# Reading a nanobody interface, one side chain at a time

The target was a bacterial FAS1-like dehydratase domain-containing protein.

Target sequence: MTLAEQEQDIEDLKTRFLNREFEERKFEILPEETVEYAITCGETGARFTDPNHPDFQAPATYPSRLAGRATPEDFPDLGGMGMDAGKGVEPLAPIKPGQTLTGKSHLHDIYTKTGRSGRMIFLVTRMELFSEDGTHVANSDTRTVIREKIK

Starting nanobody, numbered sequentially along the chain: EVQLVESGGGVVQPGGSLRLSCAASGFTFSDNSMYWYRQAAGIERELIASISADGITYYVDSVKGRFTISRDNSENTMYLQMNSLRAEDTGLYYCAKLDYDPDDDDYDDLEDFLVWGQGTLVTVSS

Folding the sequences together gives this model.
């Protein structure tokens, strides 16, 4: 397969899947879970660890704990095991524990790199998170890398 | 600083069992997938099992049904229960975490982003 054919392959995936919402999921944000996460991450501030604090809120990175599908259900099998290449969180507004967030996932980016063992395909899924009043509180990105087998 | 420390290796007869542990520090363990690799003499490290942050497991065929990967997020520890051990299971066992940096273009393969422990030796012999 030539470099041009490989680029067409990726452009076809982008055309079919980029920015298409493929899942909506609800997440109950429990105070004890956000406090446990804060302690694990070394967050010592009372607003993250004391539910009675008037500004009690989840740590800004807490959405990294909220998982959904990494790819659309109809995304093709690319022939290799996917490896978790990390999460990133863009905080947009405070998250108050005791509510249910709505996560809406879309495939946000697809890119490649060719290594000595073949092509690596990177998939970035963005989950947009909304509070009960509709406020966009965070984006949570999940990166998956798939090693394509060499033919 | 990410640190992974394996323990639990030893000498065991064929058919025996061992339980390996991987103590992790320097990152948010509960948010990360974790991996077990093994290396027999003279060959490259091979992935044998993985466990996602929320507990989804994977095994290569050669260990499926005999090995069980698990994690305890409250103790920042991953485990590998190895049963029905065979001579071909002999090797150095490593836990690993993928520490991928999307801004780093200076690498040749995915394994260049793995952080490894020191390994723990498992010997299966009669």
């Amino acid at each position: 397969m030539t470099l041009a054919e490989q680029e067409q392959d990726i452009e076809d995936l982008k055309t079919r899947f980029l920015n298409r919402e493929f899942e909506e999921r609800k997440f109950e944000i429990l105070p004890e879970e956000t406090v446990e996460y804060a302690i694990t991450c070394g967050e010592t501030g009372a607003r993250f660890t004391d539910p009675n604090h008037p500004d009690f809120q989840a740590p800004a990175t807490y959405p990294s704990r909220l998982a959904g599908r990494a790819t659309p259900e109809d995304f093709p099998d690319l022939g290799g095991m996917g490896m978790d290449a990390g999460k990133g969180v863009e905080p947009l507004a405070p998250i108050k524990p005791g509510q249910t967030l709505t996560g809406k996932s879309h495939l946000h980016d697809i890119y490649t790199k060719t290594g000595r063992s073949g092509r690596m395909i990177f998939l970035v899924t963005r989950m947009e998170l909304f509070s009960e009043d509709g406020t966009h509180v965070a984006n949570s990105d999940t990166r998956t890398v798939i090693r394509e087998k060499i033919k | 600083e990410v640190q992974l420390v394996e323990s639990g290796g030893g000498v065991v007869q064929p058919g025996g069992s061992l339980r390996l542990s991987c103590a992790a520090s320097g990152f948010t363990f509960s948010d990360n997938s974790m991996y077990w690799y093994r290396q027999a003499a003279g060959i490259e490290r091979e992935l044998i099992a993985s466990i996602s942050a929320d507990g989804i497991t994977y095994y290569v065929d050669s260990v499926k049904g005999r090995f069980t990967i698990s994690r305890d997020n409250s103790e920042n520890t991953m485990y590998l229960q190895m049963n029905s051990l065979r001579a071909e299971d002999t090797g150095l066992y490593y836990c690993a975490k993928l520490d991928y940096d999307p801004d780093d273009d200076d690498y040749d393969d995915l394994e260049d982003f793995l952080v490894w422990g020191q390994g723990t030796l498992v010997t299966v012999s009669s």

All structures and effects on binding described here were computed, and none was tested experimentally.

## CDR3 and the target's strands

The first trial made the change L98M in the binder's CDR3 loop, where leucine had rested against target M83 and A85. Versus the parent sequence, meaning the best design so far, L98M was predicted to bind better and was carried forward. Methionine kept only the M83 contact, while binder L110 shifted from target M83 to M120. An unbranched side chain may have let the loop settle more comfortably.

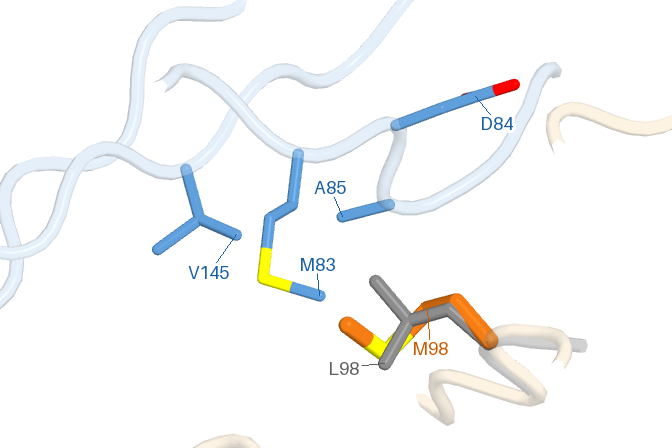
L98M beside target M83, D84, A85 and V145, with the old side chain in gray, the new one in orange and target residues in blue. These views use one predicted model apiece and draw its polar contacts as dashes; the description keeps to bonds found in a majority of the models.

E111D shortened a binder side chain that formed a salt bridge with target R147. With it in place, the binder was predicted to underperform the parent sequence. The bridge survived and binder D108 gained contact with target R116, but binder D109 lost its hydrogen bond to the backbone of target S117. The shorter reach may have tugged the loop out of position.

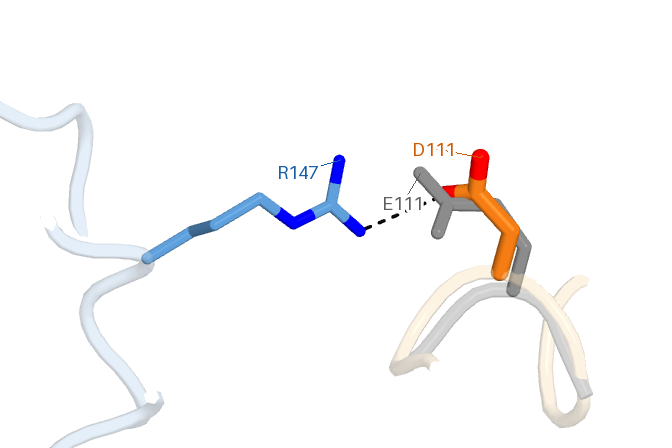
E111D beside target R147.

M98Y put an aromatic ring where the binder's methionine lay against target M83. Carrying it, the binder was expected to bind far worse than the parent sequence. The complex could not be modeled reliably, so there were no contacts to interpret, though tyrosine may simply have been too bulky.

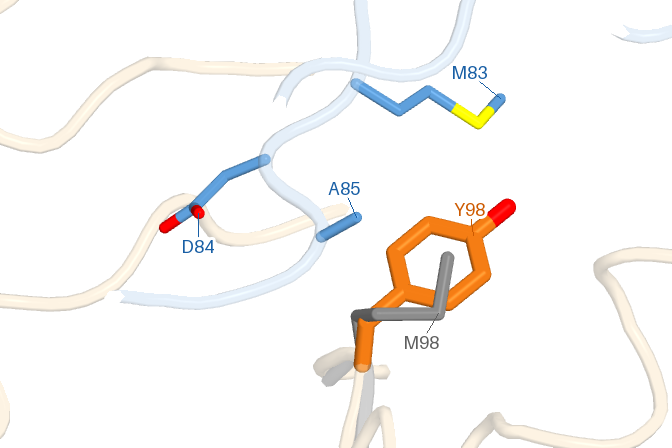
M98Y with target M83, D84 and A85.

## Tyrosines in CDR1 and CDR3

Y35M replaced a CDR1 tyrosine that leaned on target M83 and hydrogen-bonded to the backbone of target D84. The variant was predicted to show weaker binding than the parent sequence. Methionine still met M83 but lacked the hydrogen bond, a likely cost even though binder S33 gained a backbone hydrogen bond to D84. Binder L47 also lost touch with M83.

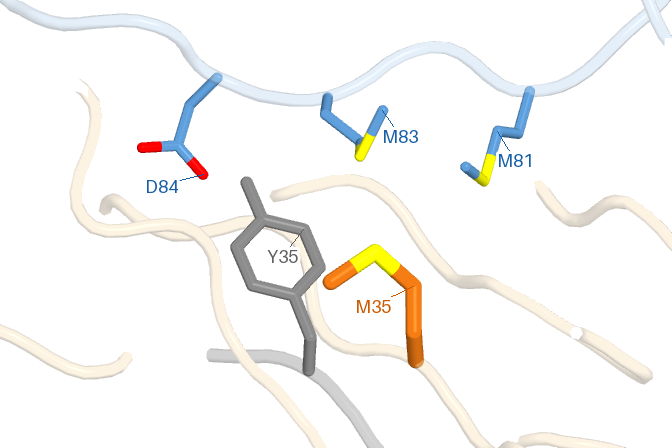
Y35M with target M81, M83 and D84.

Y100F removed the hydroxyl from a CDR3 ring nestled against target A85, F122 and R143. Compared with the parent sequence, it bound about equally well in the model and was not kept. Phenylalanine touched the same residues, suggesting that the ring did most of the work.

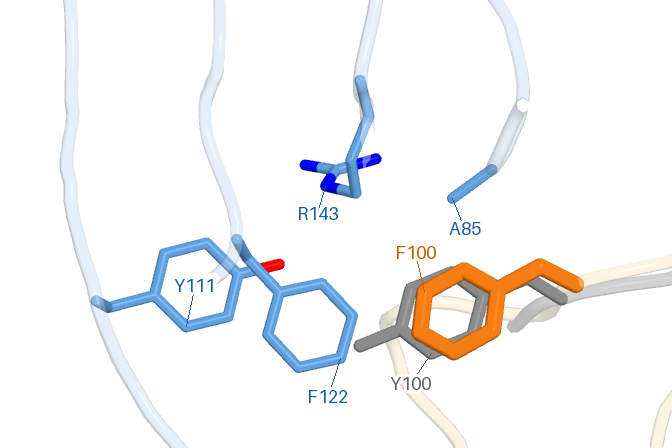
Y100F among target A85, Y111, F122 and R143.

Y107F made the same swap at a binder residue that lay against target K113 and M120, with a backbone hydrogen bond to K113. With this change, the binder was predicted to roughly match the parent sequence, which stayed as it was. The ring contacts held, the hydrogen bond disappeared, and binder E44 gained a salt bridge to target R116. This hydroxyl also seemed dispensable.

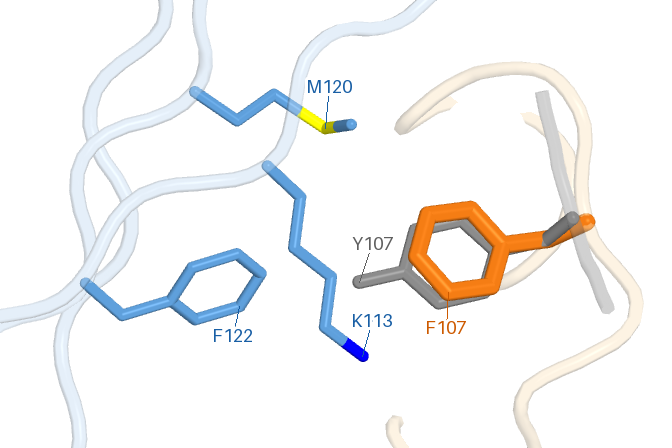
Y107F with target K113, M120 and F122.

## Around target M81 and M83

S50V placed a branched, nonpolar side chain in CDR2, where serine had touched target M81. Carrying it, the binder was expected to bind worse than the parent sequence. Valine still touched M81, but binder D31 lost its salt bridge to target R65, and binder L47 parted from target M83. The extra bulk may have nudged the whole nanobody.

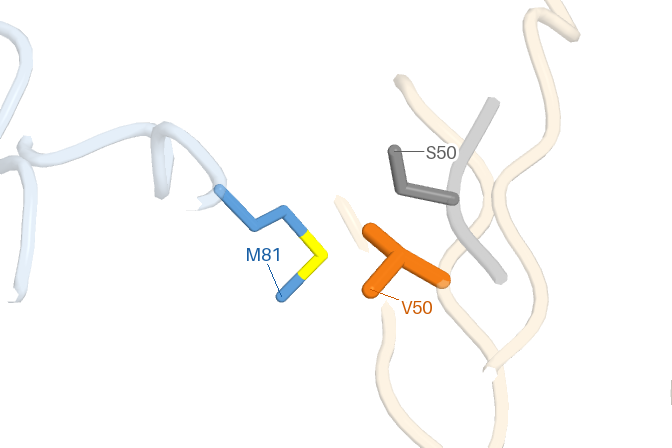
S50V beside target M81.

Y35Q offered a polar amide in place of the binder ring that contacted target M83 and hydrogen-bonded to the D84 backbone. The variant was predicted to show far weaker binding than the parent sequence. Glutamine only grazed M83 and made no bond to D84. Other contacts shifted too: binder D31 switched from target R65 to K87, and binder P102 left target R143. Losing nonpolar contact as well as the hydrogen bond could explain why glutamine fared worse than methionine.

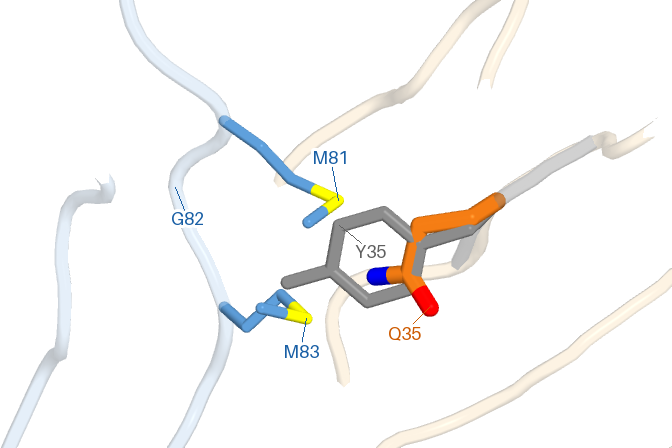
Y35Q near target M81, G82 and M83, with the old binder laid onto the new pose.

L110W enlarged a CDR3 residue that sat against target M120 and V145. Versus the parent sequence, its computed binding was far worse. Tryptophan kept those partners and added target M81, M83, I146 and R147. However, binder S33 and L47 lost packing against target D84 and M83, respectively, and binder D105 lost its backbone hydrogen bond to target K113. The large ring probably acted as a wedge, gaining local contact at the expense of the wider fit.

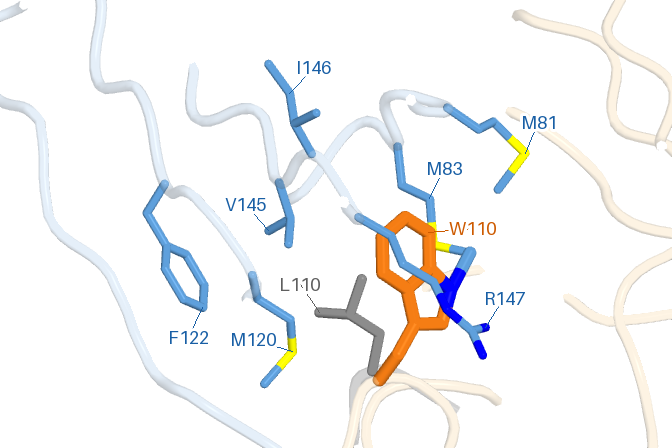
L110W among target M81, M83, M120, F122, V145, I146 and R147.

Y58N exchanged a CDR2 ring resting on target M81 for a small amide. With it in place, the binder was predicted to outperform the parent sequence, and the change was kept. Asparagine still met M81. Farther away, binder D109 gained a salt bridge to target R116 and contact with S117, while binder L110 regained target M83. A smaller residue here may have allowed CDR3 to seat more closely.

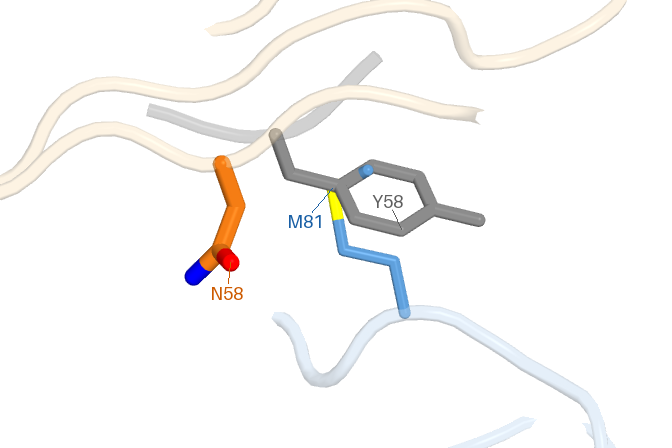
Y58N beside target M81.

## CDR3 near target K113 and M120

F113L trimmed a binder phenylalanine that had contacted target M120. Carrying it, the binder was expected to bind better than the parent sequence, so this change was carried forward too. Leucine merely brushed target F122, but binder D105 gained a salt bridge to target K113. Leucine's own contacts did not explain the gain, though it may have eased crowding in the loop.

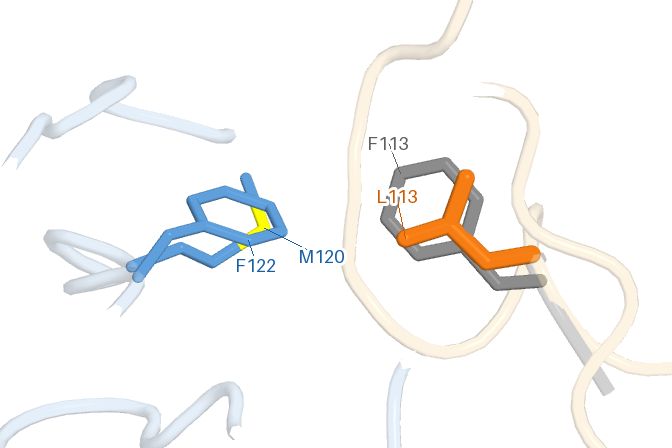
Binder change F113L with target M120 and F122.

D105N removed the charge from the binder residue that now held target K113 through both a salt bridge and a backbone hydrogen bond. Its predicted binding was on par with the parent sequence, and it was not adopted. Only the backbone bond remained, suggesting that the bridge contributed little and was probably not why F113L had helped.

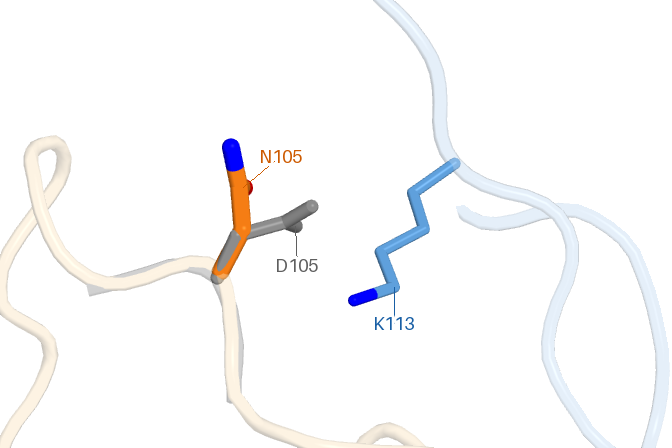
D105N beside target K113.

## CDR1 and CDR2 along target M81 to D84

Y35L tried a branched, nonpolar replacement for the binder tyrosine that engaged target M83 and the D84 backbone. Against the parent sequence, it was predicted to bind worse. Leucine retained the M83 contact without the hydrogen bond, and binder D109 lost packing against target S117. As with methionine, nonpolar contact alone seemed insufficient.

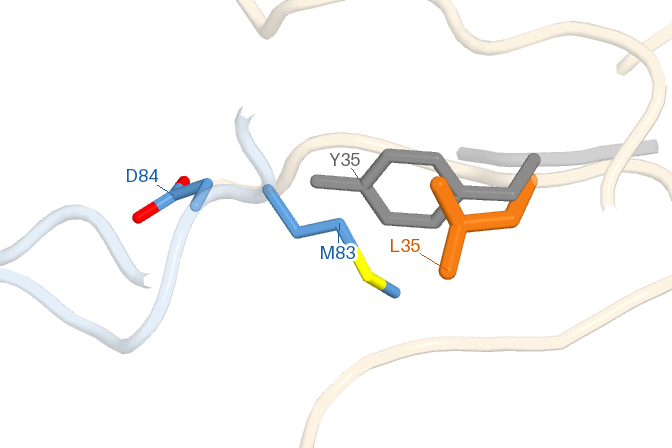
Y35L with target M83 and D84.

Y59R introduced a positive charge at a CDR2 position that scarcely reached target M81. With it in place, the binder roughly matched the parent sequence in the model, and the change was set aside. Arginine made equally faint contact, so this position probably mattered little to the interface.

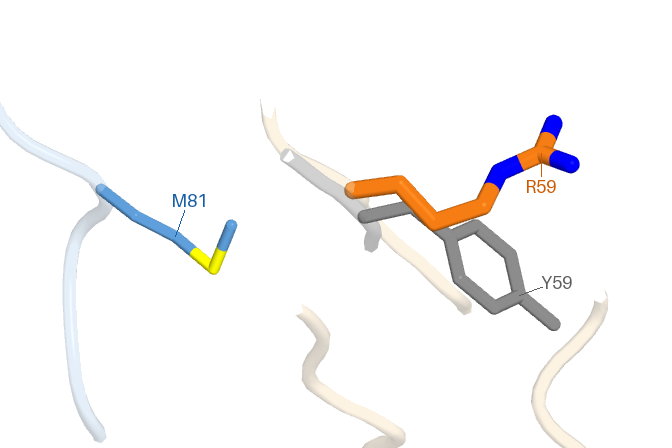
Y59R near target M81.

## Contacts with target K113 and R65

Y107F was tried again on the updated parent sequence, where the binder's tyrosine still lay against target K113 and M120 and made a backbone hydrogen bond to K113. Carrying it, the binder was expected to bind much like the parent sequence, so tyrosine stayed. This time phenylalanine preserved those interactions and also reached target F122, while binder D108 lost a salt bridge to target R116. Again, the hydroxyl appeared to add little.

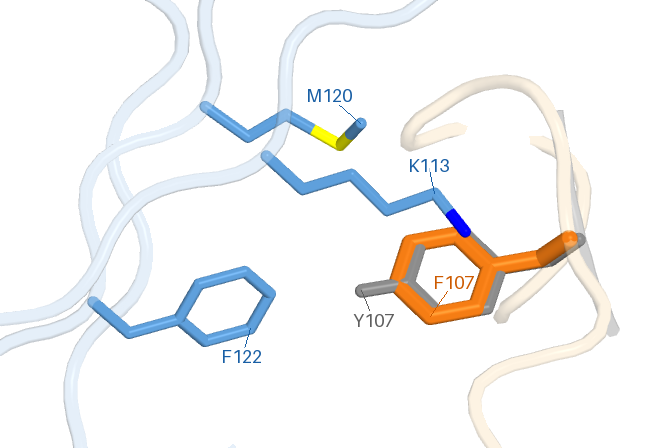
Y107F beside target K113, M120 and F122.

D31I replaced the CDR1 aspartate that formed a salt bridge with target R65. The variant was predicted to bind about as well as the parent sequence and was not kept. Isoleucine only skimmed target Y37 and R65. The bridge may have been worth little, as is common when water competes for charged groups.

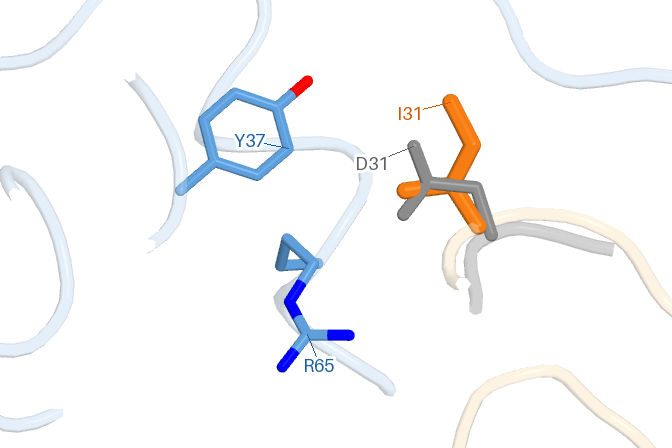
D31I near target Y37 and R65.

## The whole interface

The best design combined L98M, Y58N and F113L. It was predicted to bind far better than the starting nanobody, and its interface was modeled with confidence.

Final sequence: EVQLVESGGGVVQPGGSLRLSCAASGFTFSDNSMYWYRQAAGIERELIASISADGITNYVDSVKGRFTISRDNSENTMYLQMNSLRAEDTGLYYCAKMDYDPDDDDYDDLEDLLVWGQGTLVTVSS

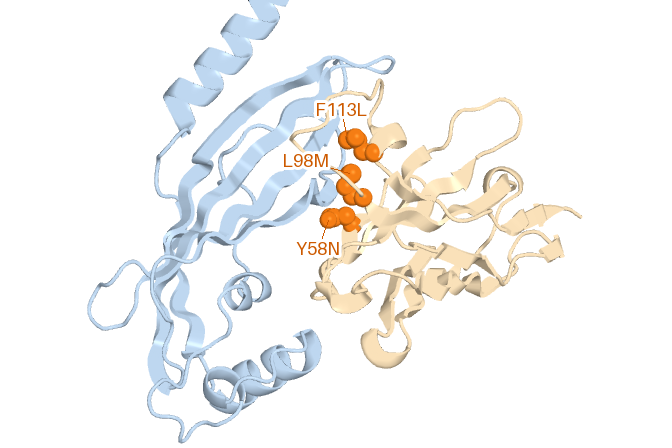
The final complex, with the target in pale blue, the binder in pale orange and the side chains changed by L98M, Y58N and F113L as orange spheres.

For this target, the predictions favored well-fitted nonpolar contact with its M81, M83, M120 and V145, supplied largely by binder L47, M98 and L110. Moderate size seemed to matter: methionine did best of the residues tried at binder position 98, and asparagine at 58 and leucine at 113 beat aromatic rings. Binder position 35 favored tyrosine, which could both lean on target M83 and hydrogen-bond to the D84 backbone. At binder positions 100 and 107, tyrosine and phenylalanine served about equally.

The binder's acidic D108, D109 and E111 paired with the target's R116 and R147 patch, with the longer glutamate preferred at 111. Charge at binder positions 31 and 105 appeared optional. The predictions argued against giving up binder Y35 and against added bulk in the form of valine at 50, tyrosine at 98 or tryptophan at 110, even when the larger side chain touched more of the target.